The target is cytokinin riboside 5'-monophosphate phosphoribohydrolase from Limosilactobacillus ingluviei.

Target sequence: MTKTLTVFCGARPGVEPHYQQVARQLGQALAKQQIHLVYGGGGFGLMGALANGALDAGGQVTGVITEELLARGAQLDRLTNLEVTSDMAQRKQRMIDLADGFIALPGGLGTLEEIAQVSSWVTLGNNAKPIVIYNVDHYYDQLAALLQQMNQTGFLEDAFLQAIAFCDDLDQALAFMATYHAPAHRTYH

Starting minibinder sequence: QFGLTPLEREVAEEIVAMADAGREPEDAIAMLREAGEHMASPNIREFLRYVADQKQRELEASR

All structures and binding effects described here are computed rather than measured, and they may be mistaken.

## Variant 1: R23E and S41A

Making R23E and S41A in the starting design, the first parent, is predicted to be neutral. The binder's loop residue Arg23 lies against target Pro13 and forms a hydrogen bond to the backbone of Gly14, whereas Glu23 finds no lasting partner. Binder residue 41 only grazes target Gly73, whether serine or alanine. A new contact between binder Ala35 and target Phe44 may offset the loss, or the arginine may contribute little here. Neither change is kept.

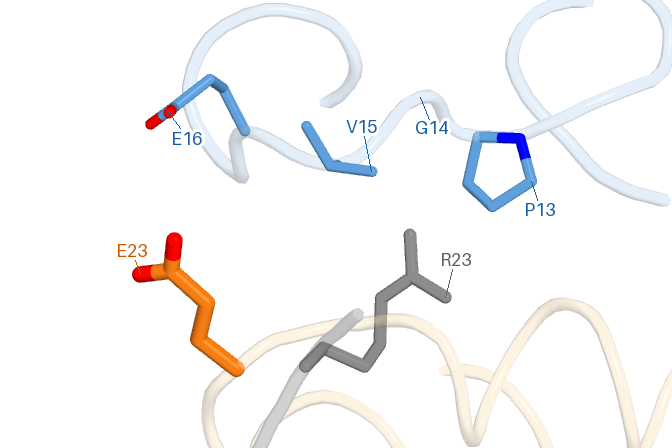
R23E beside target Pro13, Gly14 and Val15, with the old side chain in gray, the new one in orange and target residues in blue. The close-ups each come from a single predicted structure, whose polar contacts are dashed; a bond that most other predictions lack is treated as absent in the text.

## Variant 2: E8H

The change E8H, in the binder's first helix, is predicted to be harmless but to bring no gain. Glu8 scarcely reaches target Arg72, while His8 settles against it. The closer fit comes with the loss of a negative charge near the arginine, and the two effects may cancel. The parent stays the same.

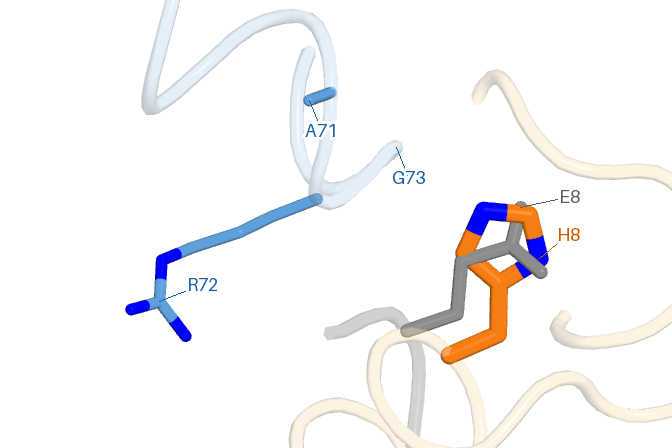
E8H with target Ala71, Arg72 and Gly73.

## Variant 3: G22M

G22M is expected to enhance affinity greatly. Gly22, in the loop after the binder's first helix, has no side chain and makes only glancing contact with target Val15. Met22 rests on target Pro13, and covering that nonpolar ring with a flexible hydrophobic chain is a likely source of the gain.

Nearby contacts shift and may also contribute. Binder Met18 reaches target Ala11, and binder Arg23 trades its hydrogen bond to target Gly14 for a main-chain hydrogen bond and packing with Val15. Farther away, binder His38 loses contact with target Arg78. This variant becomes the parent.

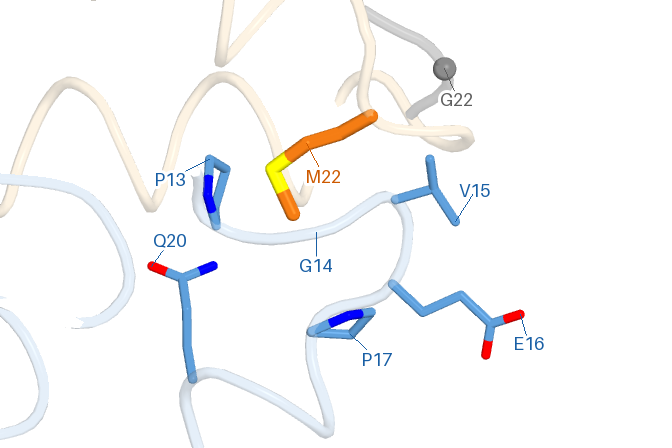
G22M alongside target Pro13 through Pro17 and Gln20.

## Variant 4: V11T and M39L

With V11T and M39L together, the modelled interface improves. In the binder's first helix, Val11 touches target Arg72 and Ala74. Thr11, similar in size but bearing a hydroxyl, gives up Ala74 and adds a hydrogen bond to its contact with Arg72. In the loop after the second helix, Leu39 keeps the methionine's contacts with target Gly43 and Ala74 but not with Phe44.

Binder Ala40 and Ser41 now form main-chain hydrogen bonds with target Gly73, which suggests a better-seated loop. Binder His38 exchanges target Asn52 for Arg78, while binder Ala40 and Ile44 lose their packing against target Asp77 and Gly73, respectively. The benefit cannot be assigned to either change alone, and both join Met22 in the new parent.

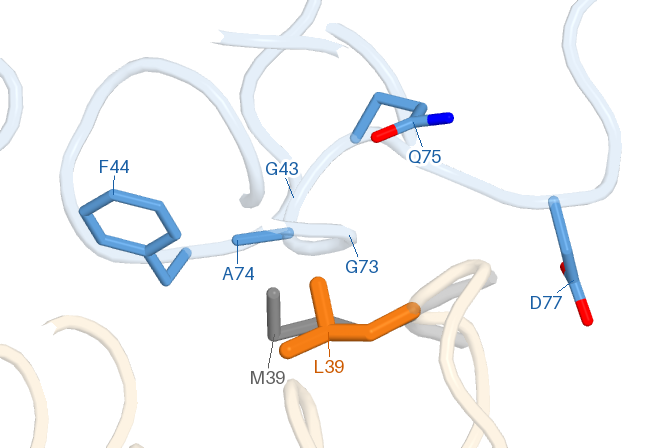
M39L among target Gly43, Phe44, Gly73 and Ala74.

## Variant 5: M31L

M31L is predicted to be strongly deleterious. Met31 extends from the binder's second helix to target Pro13, but Leu31 merely brushes target Gln20, and binder Met18 loses target Ala11. Both side chains are hydrophobic, so the difference is probably one of shape: the shorter, branched leucine seems unable to span the gap to the proline. Met31 is retained.

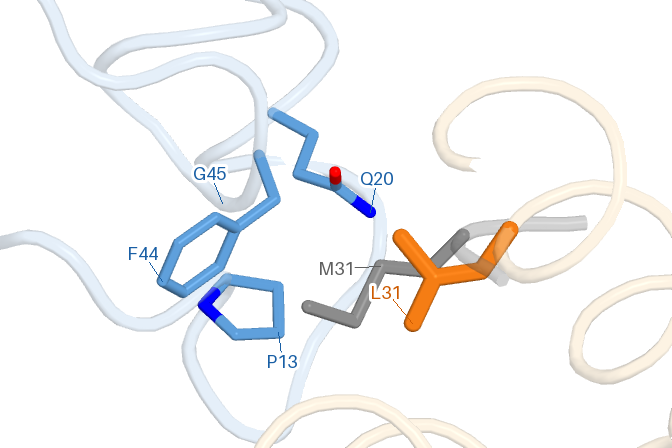
M31L near target Pro13, Gln20 and Phe44.

## Variant 6: D27E and L39F

The pair D27E and L39F is expected to hurt severely. In the parent, Asp27 of the second helix meets target Pro17, and Leu39 fits against target Gly43 and Ala74. The variant cannot be placed reliably on the target, so its contacts are unknown. A phenyl ring may be too bulky so close to the target backbone, although this comparison cannot separate that from the longer acid at position 27. Both changes are discarded.

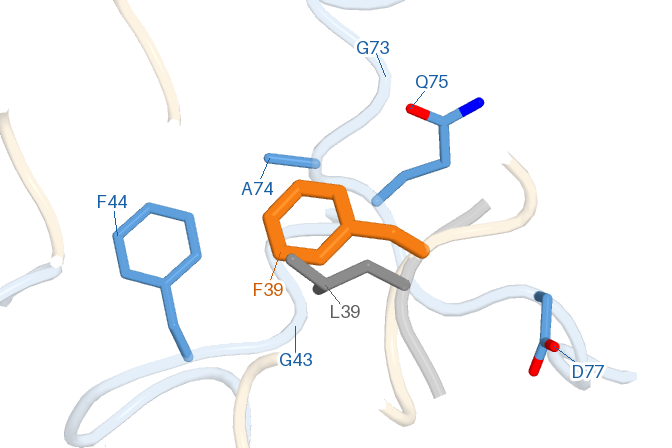
L39F superimposed on the parent's pose, with target Gly43, Phe44, Gly73 and Ala74.

## Variant 7: D27A and E34K

Combining D27A with E34K is expected to reduce affinity sharply. Both sit in the binder's second helix, where Asp27 touches target Pro17 and Glu34 forms a salt bridge with target Arg24 and a hydrogen bond with Asn52. No dependable binding geometry emerges for the variant. Lysine would put a positive charge beside Arg24, a plausible cause, but trimming Asp27 may matter too. The parent is unchanged.

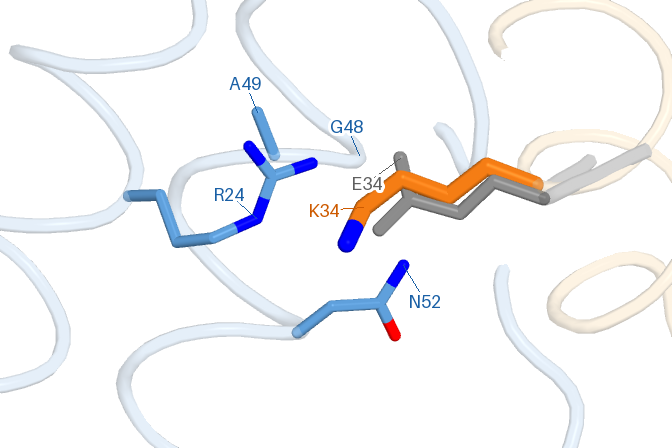
E34K overlaid on the parent's pose, near target Arg24 and Asn52.

## Variant 8: L39Y

The modelled interface deteriorates markedly with L39Y. Binder Tyr39 keeps the leucine's contacts with target Gly43 and Ala74 and adds Gly73, and binder Ala35 gains target Phe44. However, the main-chain hydrogen bond from binder Ala40 to target Gly73 disappears, as does the packing of binder Thr11 and Met18 against target Arg72 and Ala11, respectively. The ring appears to make room for itself at the expense of the surrounding fit. Leu39 stays.

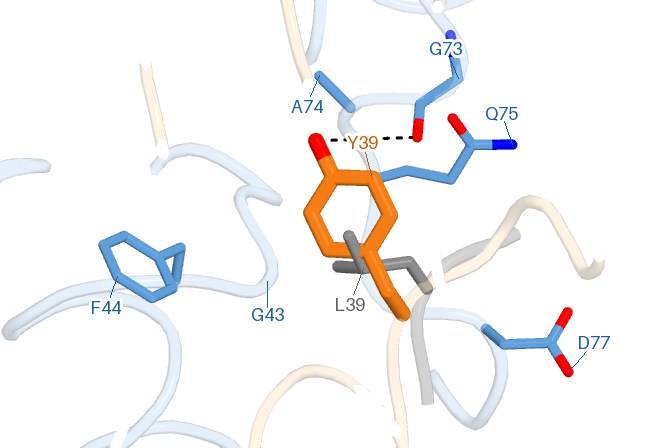
L39Y with target Gly43, Gly73 and Ala74.

## Variant 9: M22Y and H38Y

Together, M22Y and H38Y are predicted to be harmful. Binder Tyr22 still covers target Pro13, also touches Val15 and Glu16, and forms a hydrogen bond to Gln20. At the end of the binder's second helix, Tyr38 preserves the histidine's packing with target Leu76 and Arg78 and its main-chain hydrogen bond with Asp77, and adds Asn52. Binder Met31 also gains target Gly45. These added contacts do not explain the poorer result, and the pair is not carried forward.

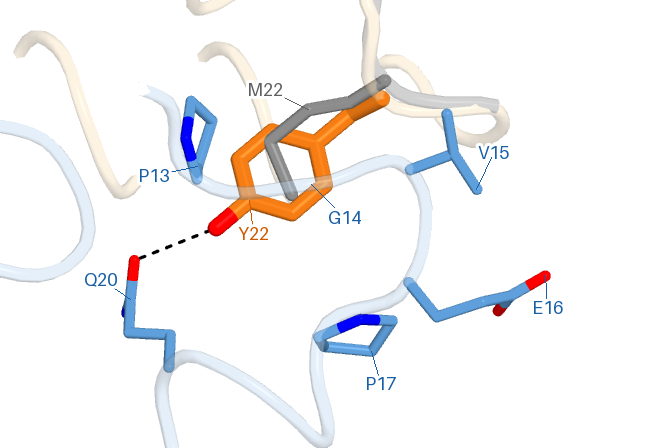
M22Y beside target Pro13, Val15, Glu16 and Gln20.

## Variant 10: L7A and I15A

Shortening two side chains of the first helix, through L7A and I15A, is expected to reduce affinity greatly. Binder Leu7 spans target Ala71 and Arg72, while Ala7 reaches only Arg72. Binder Ala15 still meets target Phe44, but offers much less surface than isoleucine.

Binder Thr11 shifts its packing from target Arg72 to Phe44 and Ala74 and forms a hydrogen bond to the Arg72 backbone. Binder His38 loses target Leu76, and binder Ala40 loses its bond to target Gly73. Reduced hydrophobic burial is a likely cause, though the share of each change is unknown. Neither is adopted.

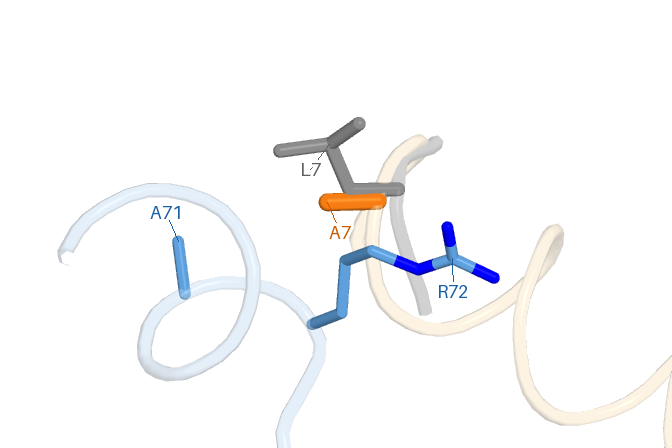
L7A next to target Ala71 and Arg72.

## Variant 11: E8K

On its own, E8K is predicted to be highly deleterious. Binder Glu8 has only marginal contact with target Arg72, yet with Lys8 the binder has no well-defined position on the target. Histidine is tolerated here in the starting design, so the trouble is more plausibly a new positive charge near Arg72 than the missing acid. The parent keeps Glu8.

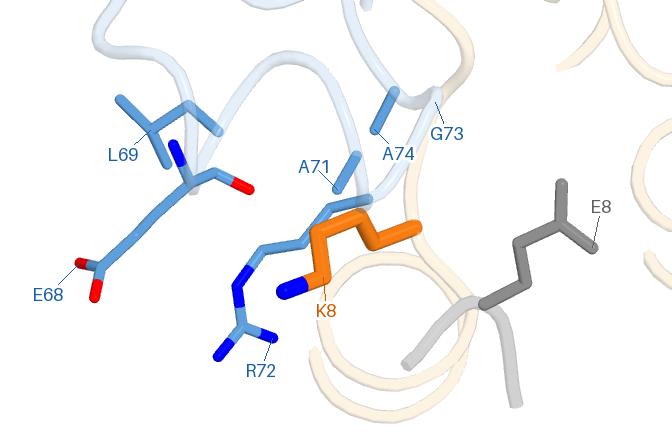
E8K placed in the parent's pose, with target Glu68, Ala71 and Arg72.

## Variant 12: T11Q and L39Q

T11Q with L39Q is expected to hurt substantially. The parent's Thr11 lies against target Arg72 and forms a hydrogen bond to it, and its Leu39 covers target Gly43 and Ala74. The variant's placement is too uncertain for new contacts to be read. Glutamine may be too long for position 11, too polar for position 39, or both. The variant is set aside.

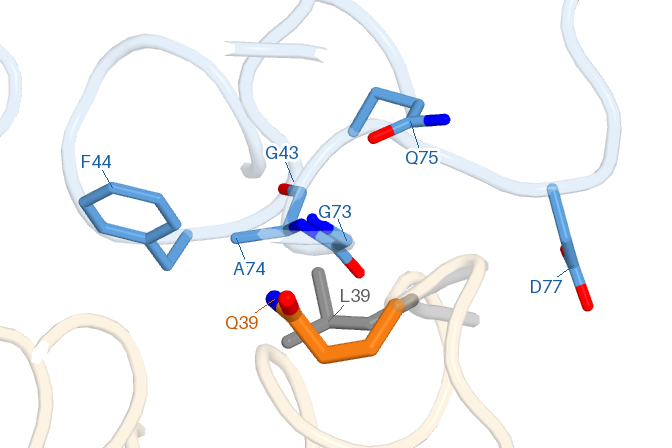
L39Q mapped onto the parent's pose, among target Gly43, Phe44 and Ala74.

## Variant 13: I15V

The change I15V is predicted to be deleterious. Binder Val15, one carbon smaller than isoleucine, still contacts target Phe44. Around it, binder Thr11 moves its packing from target Arg72 to Ala74, and binder Ala40 loses its main-chain bond to target Gly73. New contacts from binder His38 to target Asn52 and from binder Leu39 to target Phe44 apparently do not compensate. The bulk of isoleucine may help set the position of the first helix, and Ile15 is kept.

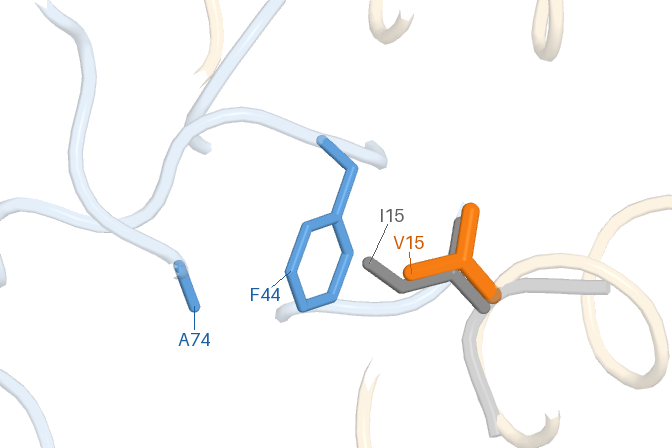
I15V with target Phe44 and Ala74.

## Variant 14: E8K and D27E

When E8K is paired with D27E, the modelled interface deteriorates severely. In the parent, Glu8 skims target Arg72 and Asp27 rests against target Pro17; the variant yields no trustworthy arrangement of the two chains. E8K alone has a comparable effect, so this result says little about D27E. The parent stands.

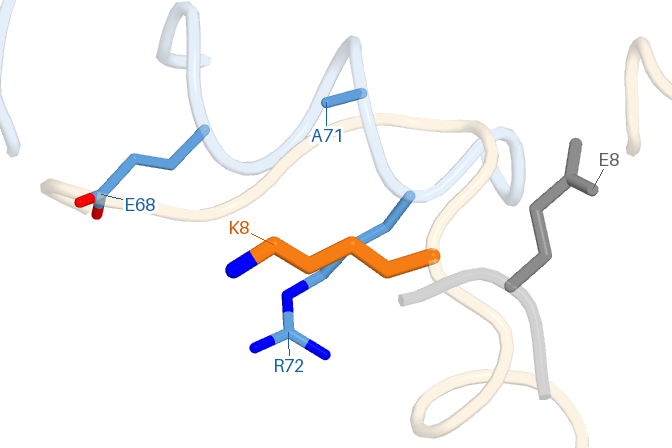
E8K superimposed on the parent's pose, beside target Glu68, Ala71 and Arg72.

## Variant 15: E10D

E10D is expected to reduce affinity by a large margin. Glu10, in the binder's first helix, forms a salt bridge with target Arg72, which Asp10 hardly reaches. Binder Thr11 also loses its packing against that arginine, binder Met18 leaves target Ala11, and the bond from binder Ala40 to target Gly73 breaks. Since the charge is unchanged, the extra methylene of glutamate seems necessary to bring it within range. Glu10 remains.

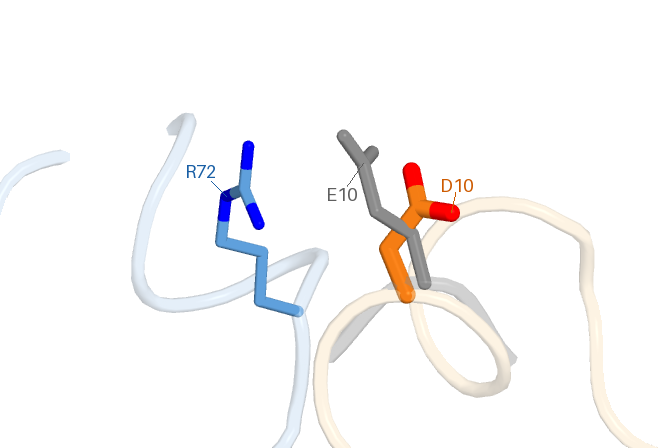
E10D and target Arg72.

## Variant 16: L39F

Tested alone, L39F is predicted to be very harmful. Binder Leu39 fits against target Gly43 and Ala74, whereas the Phe39 variant has no reliable bound position. This change is therefore enough to account for the outcome of variant 6. Taken with L39Y, it suggests that the site accepts aliphatic chains but lacks room for a rigid aromatic ring. The parent retains leucine.

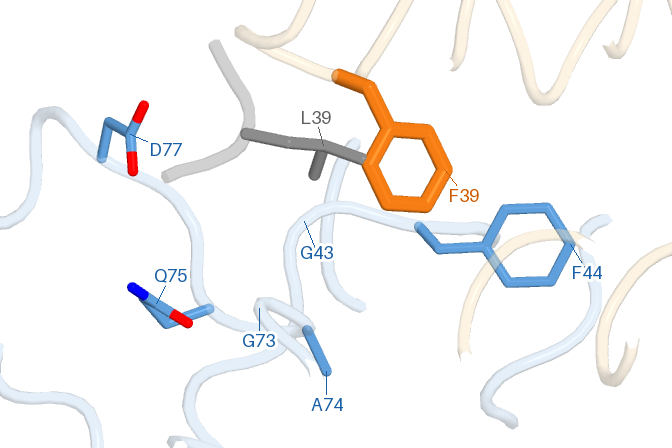
L39F overlaid on the parent's pose, near target Gly43, Gly73 and Ala74.

## Variant 17: H38Y

By itself, H38Y is predicted to be neutral. Like histidine, binder Tyr38 lies against target Leu76 and Arg78 and keeps the main-chain hydrogen bond with Asp77; its extra contact with Asn52 brings no evident benefit. This points to M22Y as the likely liability in variant 9, unless the two tyrosines matter only in combination. His38 is kept.

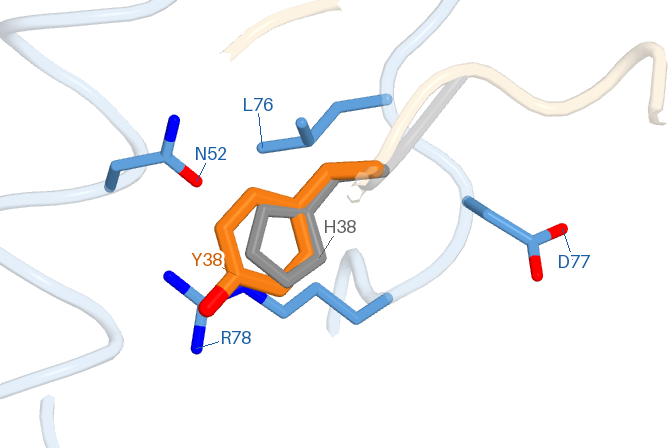
H38Y with target Asn52, Leu76, Asp77 and Arg78.

## The final design and the target's preferences

The best design is variant 4, which carries G22M, V11T and M39L. It is predicted to bind far better than the starting design, and its interface is modelled with confidence.

Final sequence: QFGLTPLERETAEEIVAMADAMREPEDAIAMLREAGEHLASPNIREFLRYVADQKQRELEASR

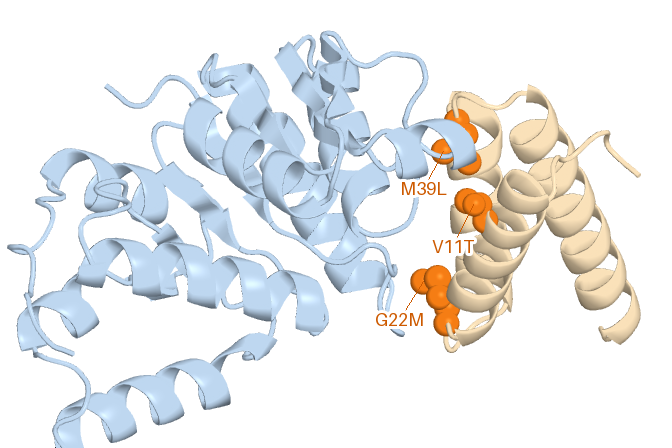
The whole final complex, with the target in pale blue, the binder in pale orange and the side chains that differ from the start as orange spheres.

Around target Pro13 and Phe44, the predictions favor hydrophobic side chains with enough reach. The binder's Met22 and Met31 cover the proline, while its Ile15 and Met18 meet the phenylalanine. Even leucine at 31 or valine at 15 is disfavored, and tyrosine at 22 is probably inferior to methionine.

At the target's arginines, they favor well-placed acids and hydrogen-bonding groups. Target Arg72 is held by binder Glu10, supported by Thr11 and Leu7, and target Arg24 pairs with binder Glu34. Aspartate at 10 and lysine at 8 are best avoided. The same may hold for lysine at 34 and alanine at 7, though positions 7, 11 and 34 are varied only in pairs.

Along the target loop from Gly73 to Asp77, the predictions favor main-chain hydrogen bonds from binder residues 38, 40 and 41. Position 38 accepts histidine or tyrosine, while position 39 calls for an aliphatic side chain such as leucine and tolerates neither phenylalanine nor tyrosine. Across this surface, matching length, shape and charge is a better guide to predicted affinity than simply adding contacts.